A binder for this site faced mixed chemistry: nonpolar side chains and strand backbone lay among charged groups, which are costly to bury without a partner. The target was a 2-amino-4-hydroxy-6-hydroxymethyldihydropteridine diphosphokinase from Chloroflexota, and the starting design was a 69-residue minibinder. All structures, and every gain, loss or neutral effect, were computed rather than measured.

Target sequence: MARAFIALGSNIAPERALPEAVRRLAKVCRVLAVSPVYETAPVGKTDQPNFLNAAALIETDLPAADLKAQLQVIERELDRVRTTDKNAPRTIDLDIALYDEAVFDLGARHIPDPDLLRYSHIAAPLADLAPDLRHPETGQTLAEIARSLPDVGLRVREDVKLGYESRK

Starting binder sequence: SERERILARVRELEEQLFRLTGLDSPEAVEALFKQINPGAGVILFGDGDPEEKEAVVREMRELYRKLRQ

Co-folded model of the target and the binder:
């Protein structure tokens, strides 16, 4: 069993896409905890909807390559049509941010995800889950990483719930 | 003793989180809580009431802090 942190992002009906992505994730692995949901402005295109971002801590017996394949299945199931424009509106992005304490390349992607060190919308939800966890490459805690990144106006969306179905 | 009372309360809270999250056991809750440090906005996954889970996690965190002193 491995523990992994999954970064989630969406700007197409994100209040529905994020909870649905978590529900689908829970069918292929054990989801242990979910972060608060953060709202931020999209990067690049100015007329795009705001993004919602979150993180999930999971436990899995899948190797990282197989986990990535399952995340891609979920993305495809929720996505209308993916484009090559990485700033275009997206239904859902699911990325492996951390996989145990391992450092490795998975195809063209690096794990830990380098964006963890670059963007507060990736770092902040992860820091909420495990503030004292040390990044295996830099030695910094996730809390230190999140504090070191630019303030981009992240706001918590308490109205978006990821870990349950509301009865109220 | 105070330490014994704190440990008894921690065990009660682990039982509550086990029921609220569907983890395998109260011991699995303890192991998870030692590996991560859920903040005020973090929700342990499962069908249980998120406000109840958050309140239990907050109390457990405070009790573990006292045990480390």
């Amino acid at each position: 069993m491995a523990r992994a942190f999954i970064a989630l992002g969406s700007n197409i009906a994100p209040e529905r896409a994020l909870p649905e992505a978590v529900r689908r994730l829970a069918k292929v692995c054990r989801v242990l905890a979910v972060s608060p949901v953060y709202e931020t402005a999209p990067v690049g295109k100015t007329d795009q909807p705001n993004f919602l971002n979150a993180a999930a801590l999971i436990e899995t017996d899948l190797p990282a390559a197989d986990l990535k394949a399952q995340l891609q299945v979920i993305e495809r199931e929720l996505d209308r049509v993916r484009t090559t424009d990485k700033n275009a509106p997206r239904t859902i992005d699911l990325d492996i941010a951390l996989y145990d304490e391992a450092v490795f390349d998975l195809g063209a992607r690096h794990i830990p995800d380098p964006d963890l060190l670059r963007y507060s919308h990736i770092a902040a939800p992860l820091a909420d889950l495990a503030p004292d966890l040390r990044h295996p490459e830099t030695g910094q805690t996730l809390a230190e990483i999140a504090r070191s990144l630019p303030d981009v106006g992240l706001r918590v969306r308490e109205d978006v719930k990821l870990g349950y179905e509301s009865r109220k | 003793s105070e330490r014994e009372r704190i440990l008894a309360r921690v065990r009660e809270l682990e039982e509550q989180l086990f029921r609220l999250t569907g983890l395998d056991s109260p011991e699995a809750v303890e192991a998870l809580f030692k590996q991560i440090n859920p903040g005020a906005g973090v929700i342990l996954f499962g069908d249980g009431d998120p406000e109840e889970k958050e309140a239990v996690v907050r109390e457990m965190r405070e009790l573990y802090r006292k045990l480390r002193q």

In the starting model, binder loop residues Ile43 and Phe45 formed backbone hydrogen bonds with target strand residues Val34 and Leu32, while binder Asp24 made a salt bridge with target Arg30. Each variant was built on the running best, initially this design, and all mutations were in the binder.

## Variant 1

Predicted binding to the target was examined for p.Ile36Leu/p.Phe45Glu, and the result was parity with the running best. In helix 2, Leu36 settled against target Ala33 and Leu129, which isoleucine had only grazed. Glu45 gave up phenylalanine's nonpolar contacts and its backbone bond to target Leu32. The binder repositioned, losing its bond to target Val34 but gaining hydrogen bonds to target Asp128 and Leu129, which may have compensated. Neither mutation was retained.

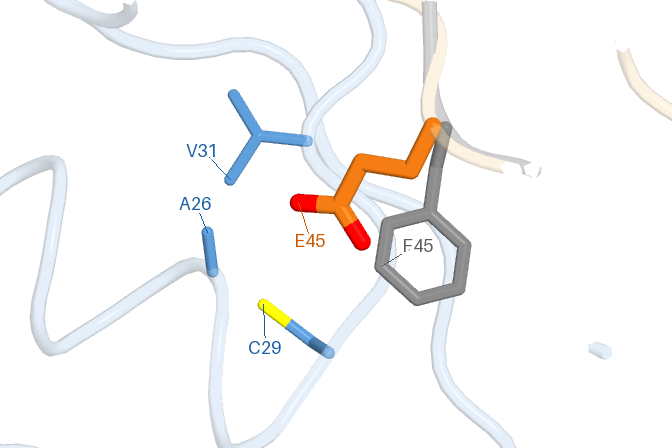
Mutation p.Phe45Glu near target Ala26, Cys29 and Val31, with the old binder laid onto the new pose (old side chain gray, new orange, target residues blue). These views use one predicted model apiece and draw its polar contacts as dashes; the text counts only contacts that most of the models share.

## Variant 2

Next came p.Ile36Val/p.Leu44Met. It was predicted to hurt binding. Ile36 and loop residue Leu44 had only brushed the target, both near its Ala33, and the variant could not be placed reliably. Valine may have been too short to reach the surface, but the two effects were inseparable.

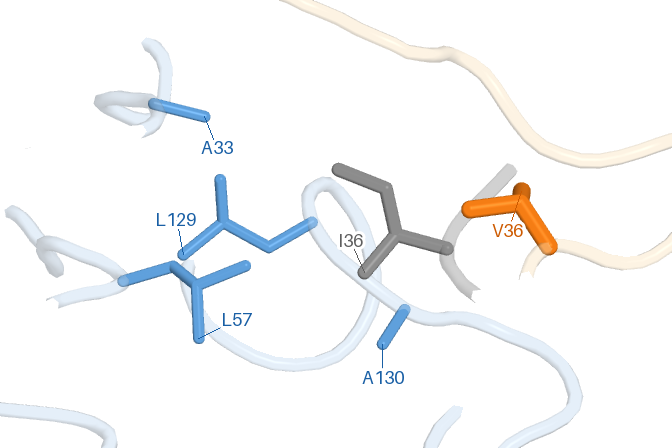
Mutation p.Ile36Val, overlaid on the earlier pose, near target Ala33, Leu57, Leu129 and Ala130.

## Variant 3

The mutation p.Asn37Trp weakened predicted binding. Loop residue Asn37 had rested against target Pro131, whereas tryptophan yielded no dependable complex. A bulky indole plausibly fitted poorly in this spot, flanked by target aspartates.

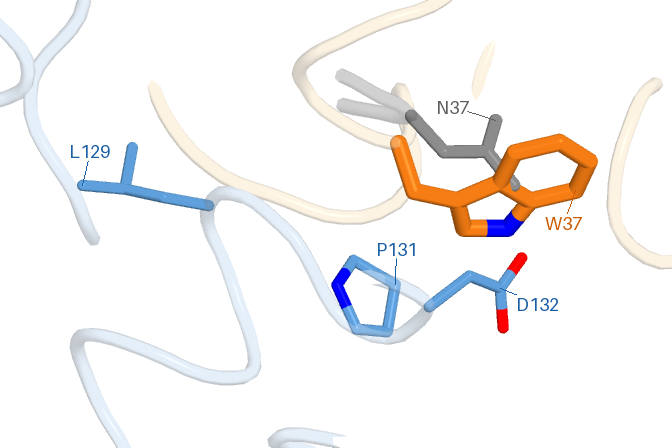
Mutation p.Asn37Trp with target Leu129, Pro131 and Asp132.

## Variant 4

For p.Gly22Asp/p.Ile36Tyr, the predicted result was a large gain over the running best. Where Ile36 had made glancing contact, Tyr36 nestled against target Arg3, Phe5, Leu57, Ala130 and Leu133, suggesting that the ring filled a largely nonpolar recess. Loop residue Asp22 formed a backbone hydrogen bond to target Arg30, which glycine had merely skimmed.

Binder Asn37 also gained a hydrogen bond to target Asp132, and binder Gly39 a backbone bond to target Asp128, although binder Leu32 loosened its contact. Both mutations were carried forward, their individual shares unresolved.

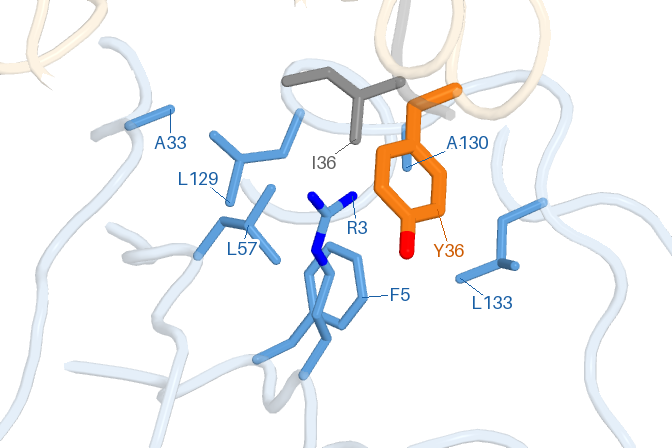
Mutation p.Ile36Tyr among target Arg3, Phe5, Leu57, Ala130 and Leu133.

## Variant 5

The next variant was p.Phe45Asn/p.Glu54Pro. It was expected to hurt binding severely. Phe45 had covered target Val22, Val31, Leu32 and Val34, and Glu54 had formed a salt bridge with target Lys161; the variant had no credible placement. Lost nonpolar burial, the missing charge or proline's disruption of helix 3 could each have contributed.

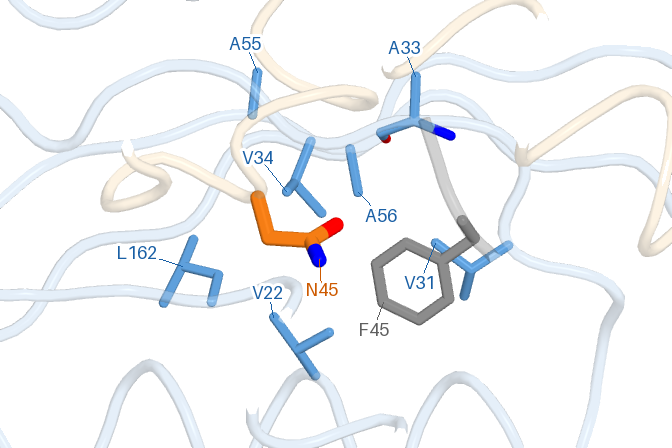
Mutation p.Phe45Asn, overlaid on the earlier pose, near target Val22, Val31 and Val34.

## Variant 6

The pair p.Leu23Glu/p.Ile43Ser greatly weakened predicted binding. Loop residue Leu23 had lightly touched target Arg30 and Leu32, while Ile43 had paired with the backbone of target Val34. No reliable complex emerged. Serine could in principle make the same bond, but may have held the extended, strand-like shape less well than a β-branched residue.

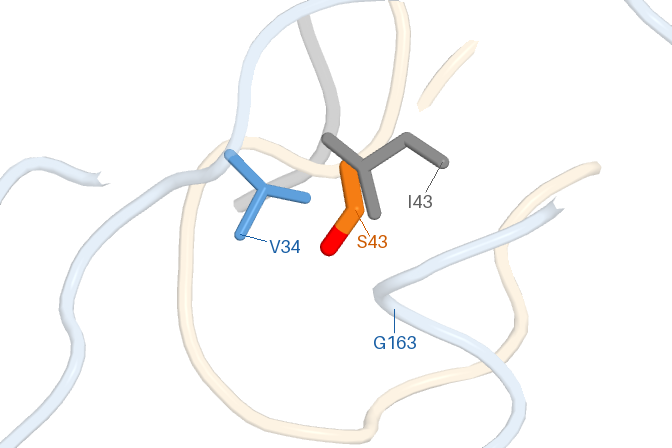
Mutation p.Ile43Ser, overlaid on the earlier pose, near target Val34 and Gly163.

## Variant 7

Modelled binding of p.Leu32Phe/p.Val42Leu/p.Gly48Gln showed a large loss relative to the running best. In helix 2, Phe32 pressed against target Leu57, which leucine had scarcely reached, and loop position 48 remained unengaged. Leu42 kept valine's contact with target Leu129 but exchanged Asp128 for Ala33, while binder Phe45 lost its packing against target Leu32. The added bulk may have disturbed the loop's seating.

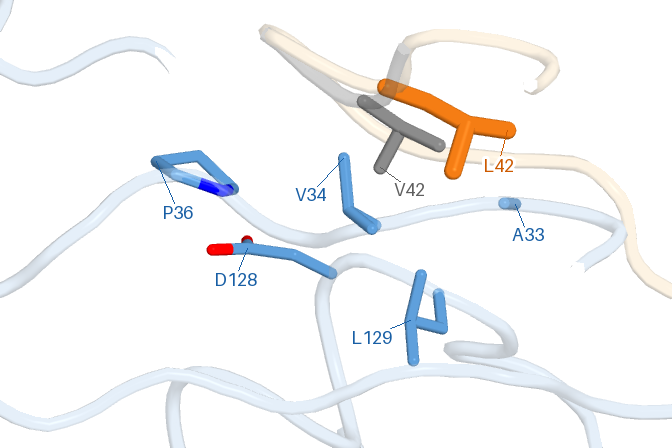
Mutation p.Val42Leu with target Ala33, Asp128 and Leu129.

## Variant 8

Attention turned to p.Val42Thr/p.Ile43Val. It was not predicted to change binding appreciably. Thr42, similar to valine in shape, still lay against target Asp128 and Leu129, and Val43 preserved the backbone bond to target Val34. Small β-branched residues apparently sufficed at both positions. A salt bridge appeared between binder Arg68 and target Asp132, without evident benefit, and the variant was set aside.

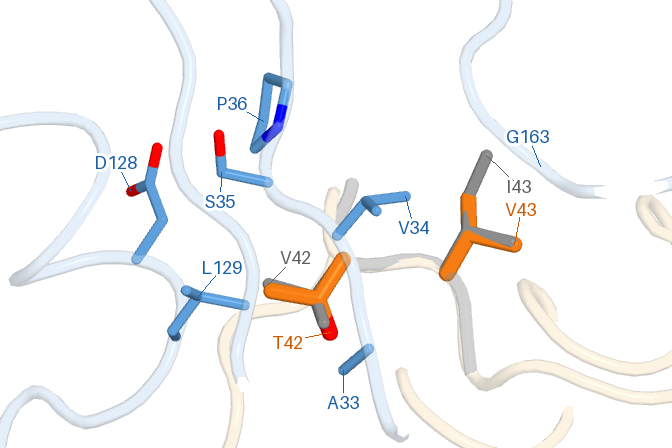
Mutations p.Val42Thr/p.Ile43Val with target Val34, Asp128 and Leu129.

## Variant 9

The combination p.Tyr36Leu/p.Phe45Gln sharply weakened predicted binding. Leu36 left tyrosine's recess and contacted only target Leu129. Gln45 retained the backbone bond to target Leu32 and much of the nearby packing, but lost target Val22 and Gly163. The binder moved, trading the hydrogen bonds of its Asn37 and Gly39 for others. Removal of the tyrosine ring was a likely contributor, though not isolated.

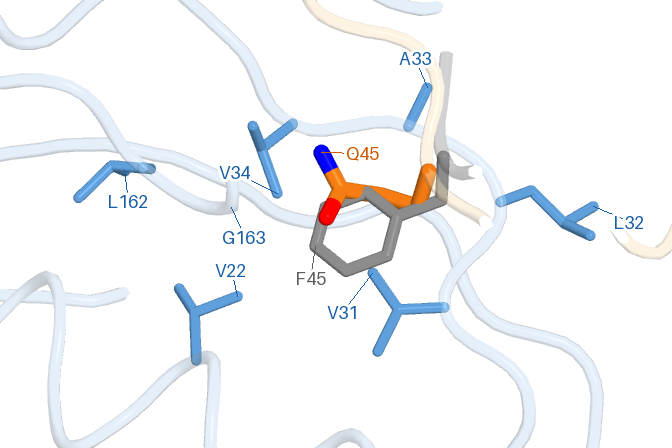
Mutation p.Phe45Gln with target Val22, Val31, Leu32 and Val34.

## Variant 10

When p.Leu23Phe/p.Val42Met was examined, the prediction was a loss relative to the running best. Phe23 made firmer contact with target Leu32 than leucine had. Met42, like Leu42 earlier, lay against target Ala33 and Leu129 and abandoned Asp128, hinting that longer side chains sat differently here and less favorably.

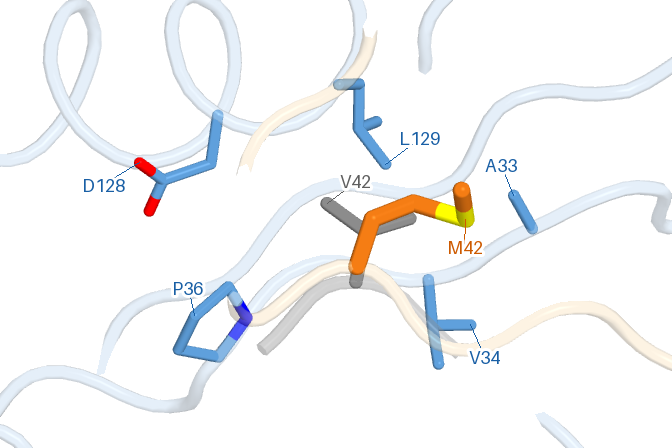
Mutation p.Val42Met with target Ala33, Asp128 and Leu129.

## Variant 11

Next was p.Phe45Ser/p.Glu51Asp. It was computed to hurt binding substantially. Ser45 only grazed target Val31, losing both phenylalanine's packing and the backbone bond to target Leu32, and binder Asn37 released target Asp132. Because position 51 in helix 3 made no persistent contact in either form, the uncovered nonpolar patch was the likelier cause.

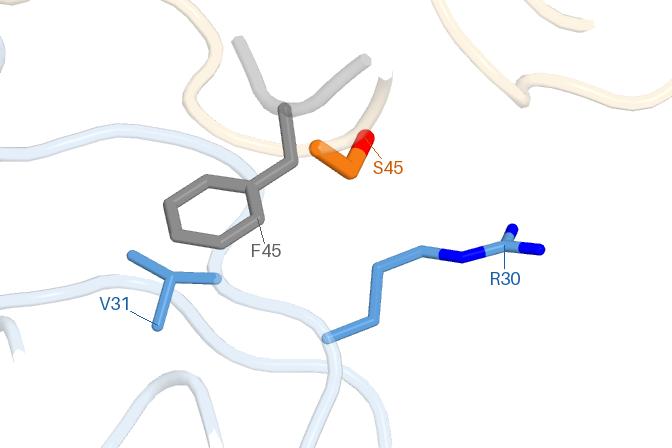
Mutation p.Phe45Ser near target Arg30 and Val31, with the old binder laid onto the new pose.

## Variant 12

The pair p.Tyr36Leu/p.Asp49Glu markedly weakened predicted binding. Loop position 49 stayed clear of the target, while Leu36 again reached only target Leu129. New contacts from binder Asn37 and Ala40 to target Asp128 replaced the earlier hydrogen bonds of Asn37 and Gly39. This recurring loss suggested that tyrosine both filled the recess and positioned the following loop.

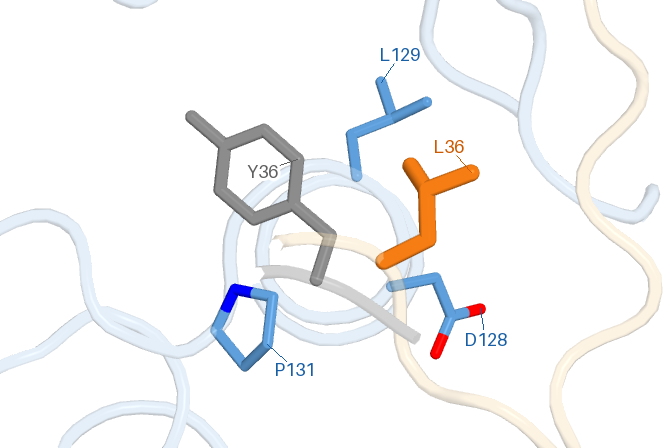
Mutation p.Tyr36Leu near target Asp128, Leu129 and Pro131, with the old binder laid onto the new pose.

## Variant 13

For p.Phe45Leu, the predicted result was parity with the running best. Leucine kept the backbone bond to target Leu32 and most of phenylalanine's neighbors, exchanging target Val22 for Ala33. An aromatic ring therefore seemed dispensable here. The running best kept Phe45.

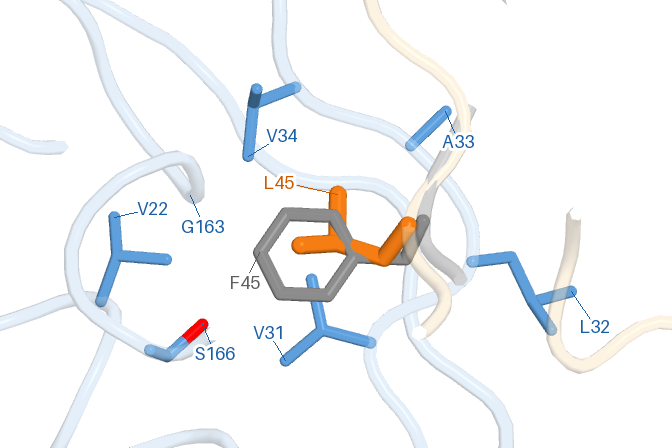
Mutation p.Phe45Leu with target Val22, Val31, Leu32, Ala33 and Val34.

## Variant 14

The next mutation was p.Tyr64Arg. It was predicted to help binding and was carried forward. Neither residue at this helix 3 position made lasting contact with the target. The salt bridge from binder Arg68 to target Asp132 reappeared, but it had brought no gain in variant 8, so the contacts left the improvement largely unexplained.

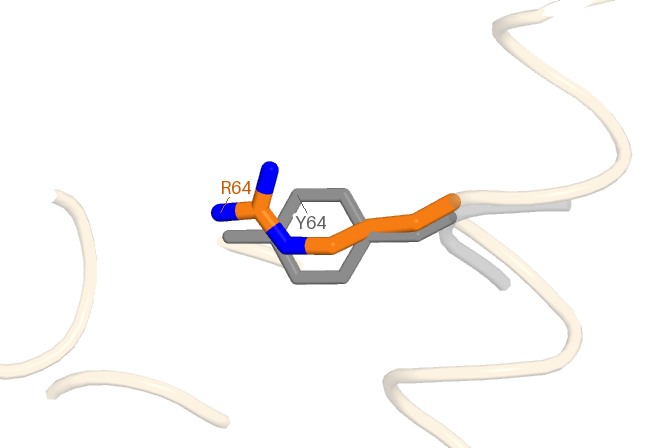
Mutation p.Tyr64Arg, with no target residue near enough to be drawn.

## Variant 15

The combination p.Gly39Ser/p.Ile43Val/p.Phe45Val strengthened predicted binding and became the running best. Ser39 kept glycine's backbone bond to target Asp128 and added packing against it. Val43 shed the contacts that isoleucine now made with target Val34 and Tyr164, but held its backbone bond. Val45 likewise stayed bonded to target Leu32, with a smaller footprint covering Val31, Leu32 and Tyr164.

The binder's Arg68 salt bridge disappeared. Valine's preference for strand geometry may have helped, as may serine's extra contact, but no mutation could be credited alone.

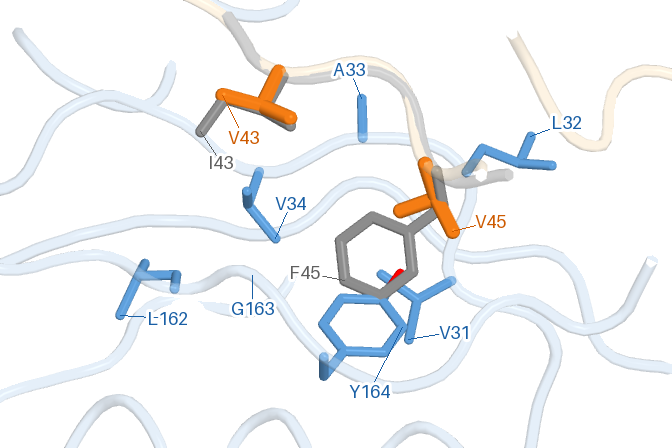
Mutations p.Ile43Val/p.Phe45Val with target Val31, Leu32, Val34 and Tyr164.

## Variant 16

Predicted binding of p.Asp22Glu showed a loss relative to the running best. By this stage, Asp22 hydrogen-bonded to target Ser166 and the Arg167 backbone, and lay against Lys168. Glutamate kept only the backbone bond to target Arg30. Binder Tyr36 also lost a backbone bond to target Asp132, while binder Ser39 and Pro50 gained contacts. With charge unchanged, the extra methylene probably carried the carboxylate past its partners.

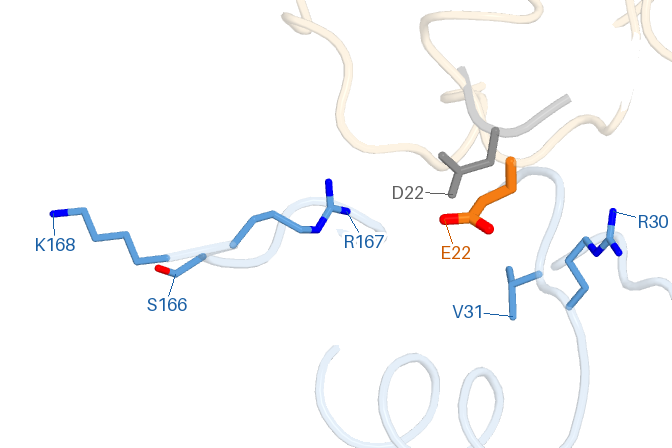
Mutation p.Asp22Glu with target Arg30, Ser166, Arg167 and Lys168.

## Variant 17

Next came p.Phe18Leu/p.Val42Ile/p.Val43Leu. It was predicted to hurt binding badly. Leu18, in helix 1, lost phenylalanine's faint contact with target Lys168. Ile42 retained target Asp128 and Leu129, and Leu43 added packing against target Val34 while keeping its backbone bond. These modest changes in contact did not account for so large a loss.

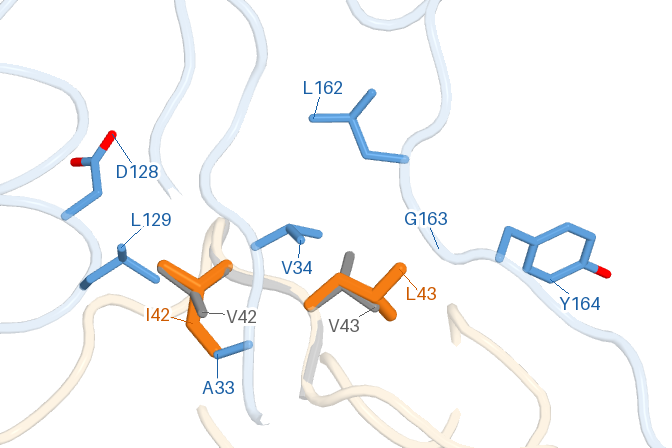
Mutations p.Val42Ile/p.Val43Leu with target Val34, Asp128 and Leu129.

## The resulting design

The best design overall was variant 15, which carried p.Gly22Asp/p.Ile36Tyr/p.Gly39Ser/p.Ile43Val/p.Phe45Val/p.Tyr64Arg. Its interface was modelled with confidence, and its predicted binding far exceeded that of the starting design.

Final binder sequence: SERERILARVRELEEQLFRLTDLDSPEAVEALFKQYNPSAGVVLVGDGDPEEKEAVVREMRELRRKLRQ

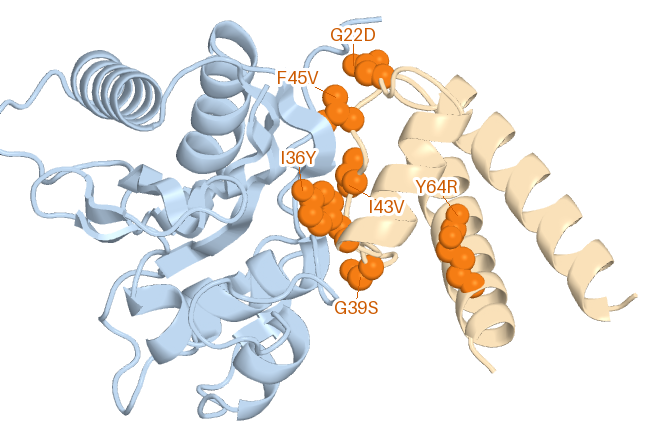
The whole final complex, with the target pale blue, the binder pale orange and side chains differing from the start as orange spheres.

The predictions favored tyrosine at binder position 36, filling the recess around target Phe5, Leu57 and Leu133, with Asn37 bonded to target Asp132 and a small residue at 39 against target Asp128. They also favored backbone pairing from binder positions 43 and 45 to target Val34 and Leu32. Valine or isoleucine suited 43, valine, leucine or phenylalanine suited 45, and valine or threonine suited 42. Near target Arg30 and Ser166, aspartate was preferred at binder position 22, alongside the salt bridge from binder Asp24. Arginine was favored over tyrosine at 64, for unclear reasons.

The predictions disfavored tryptophan at 37 and glutamate at 22, each tested alone. Evidence from combined mutations also argued against small aliphatic residues at 36, side chains larger than valine at 42, serine or leucine at 43 and, once Tyr36 was in place, polar residues at 45.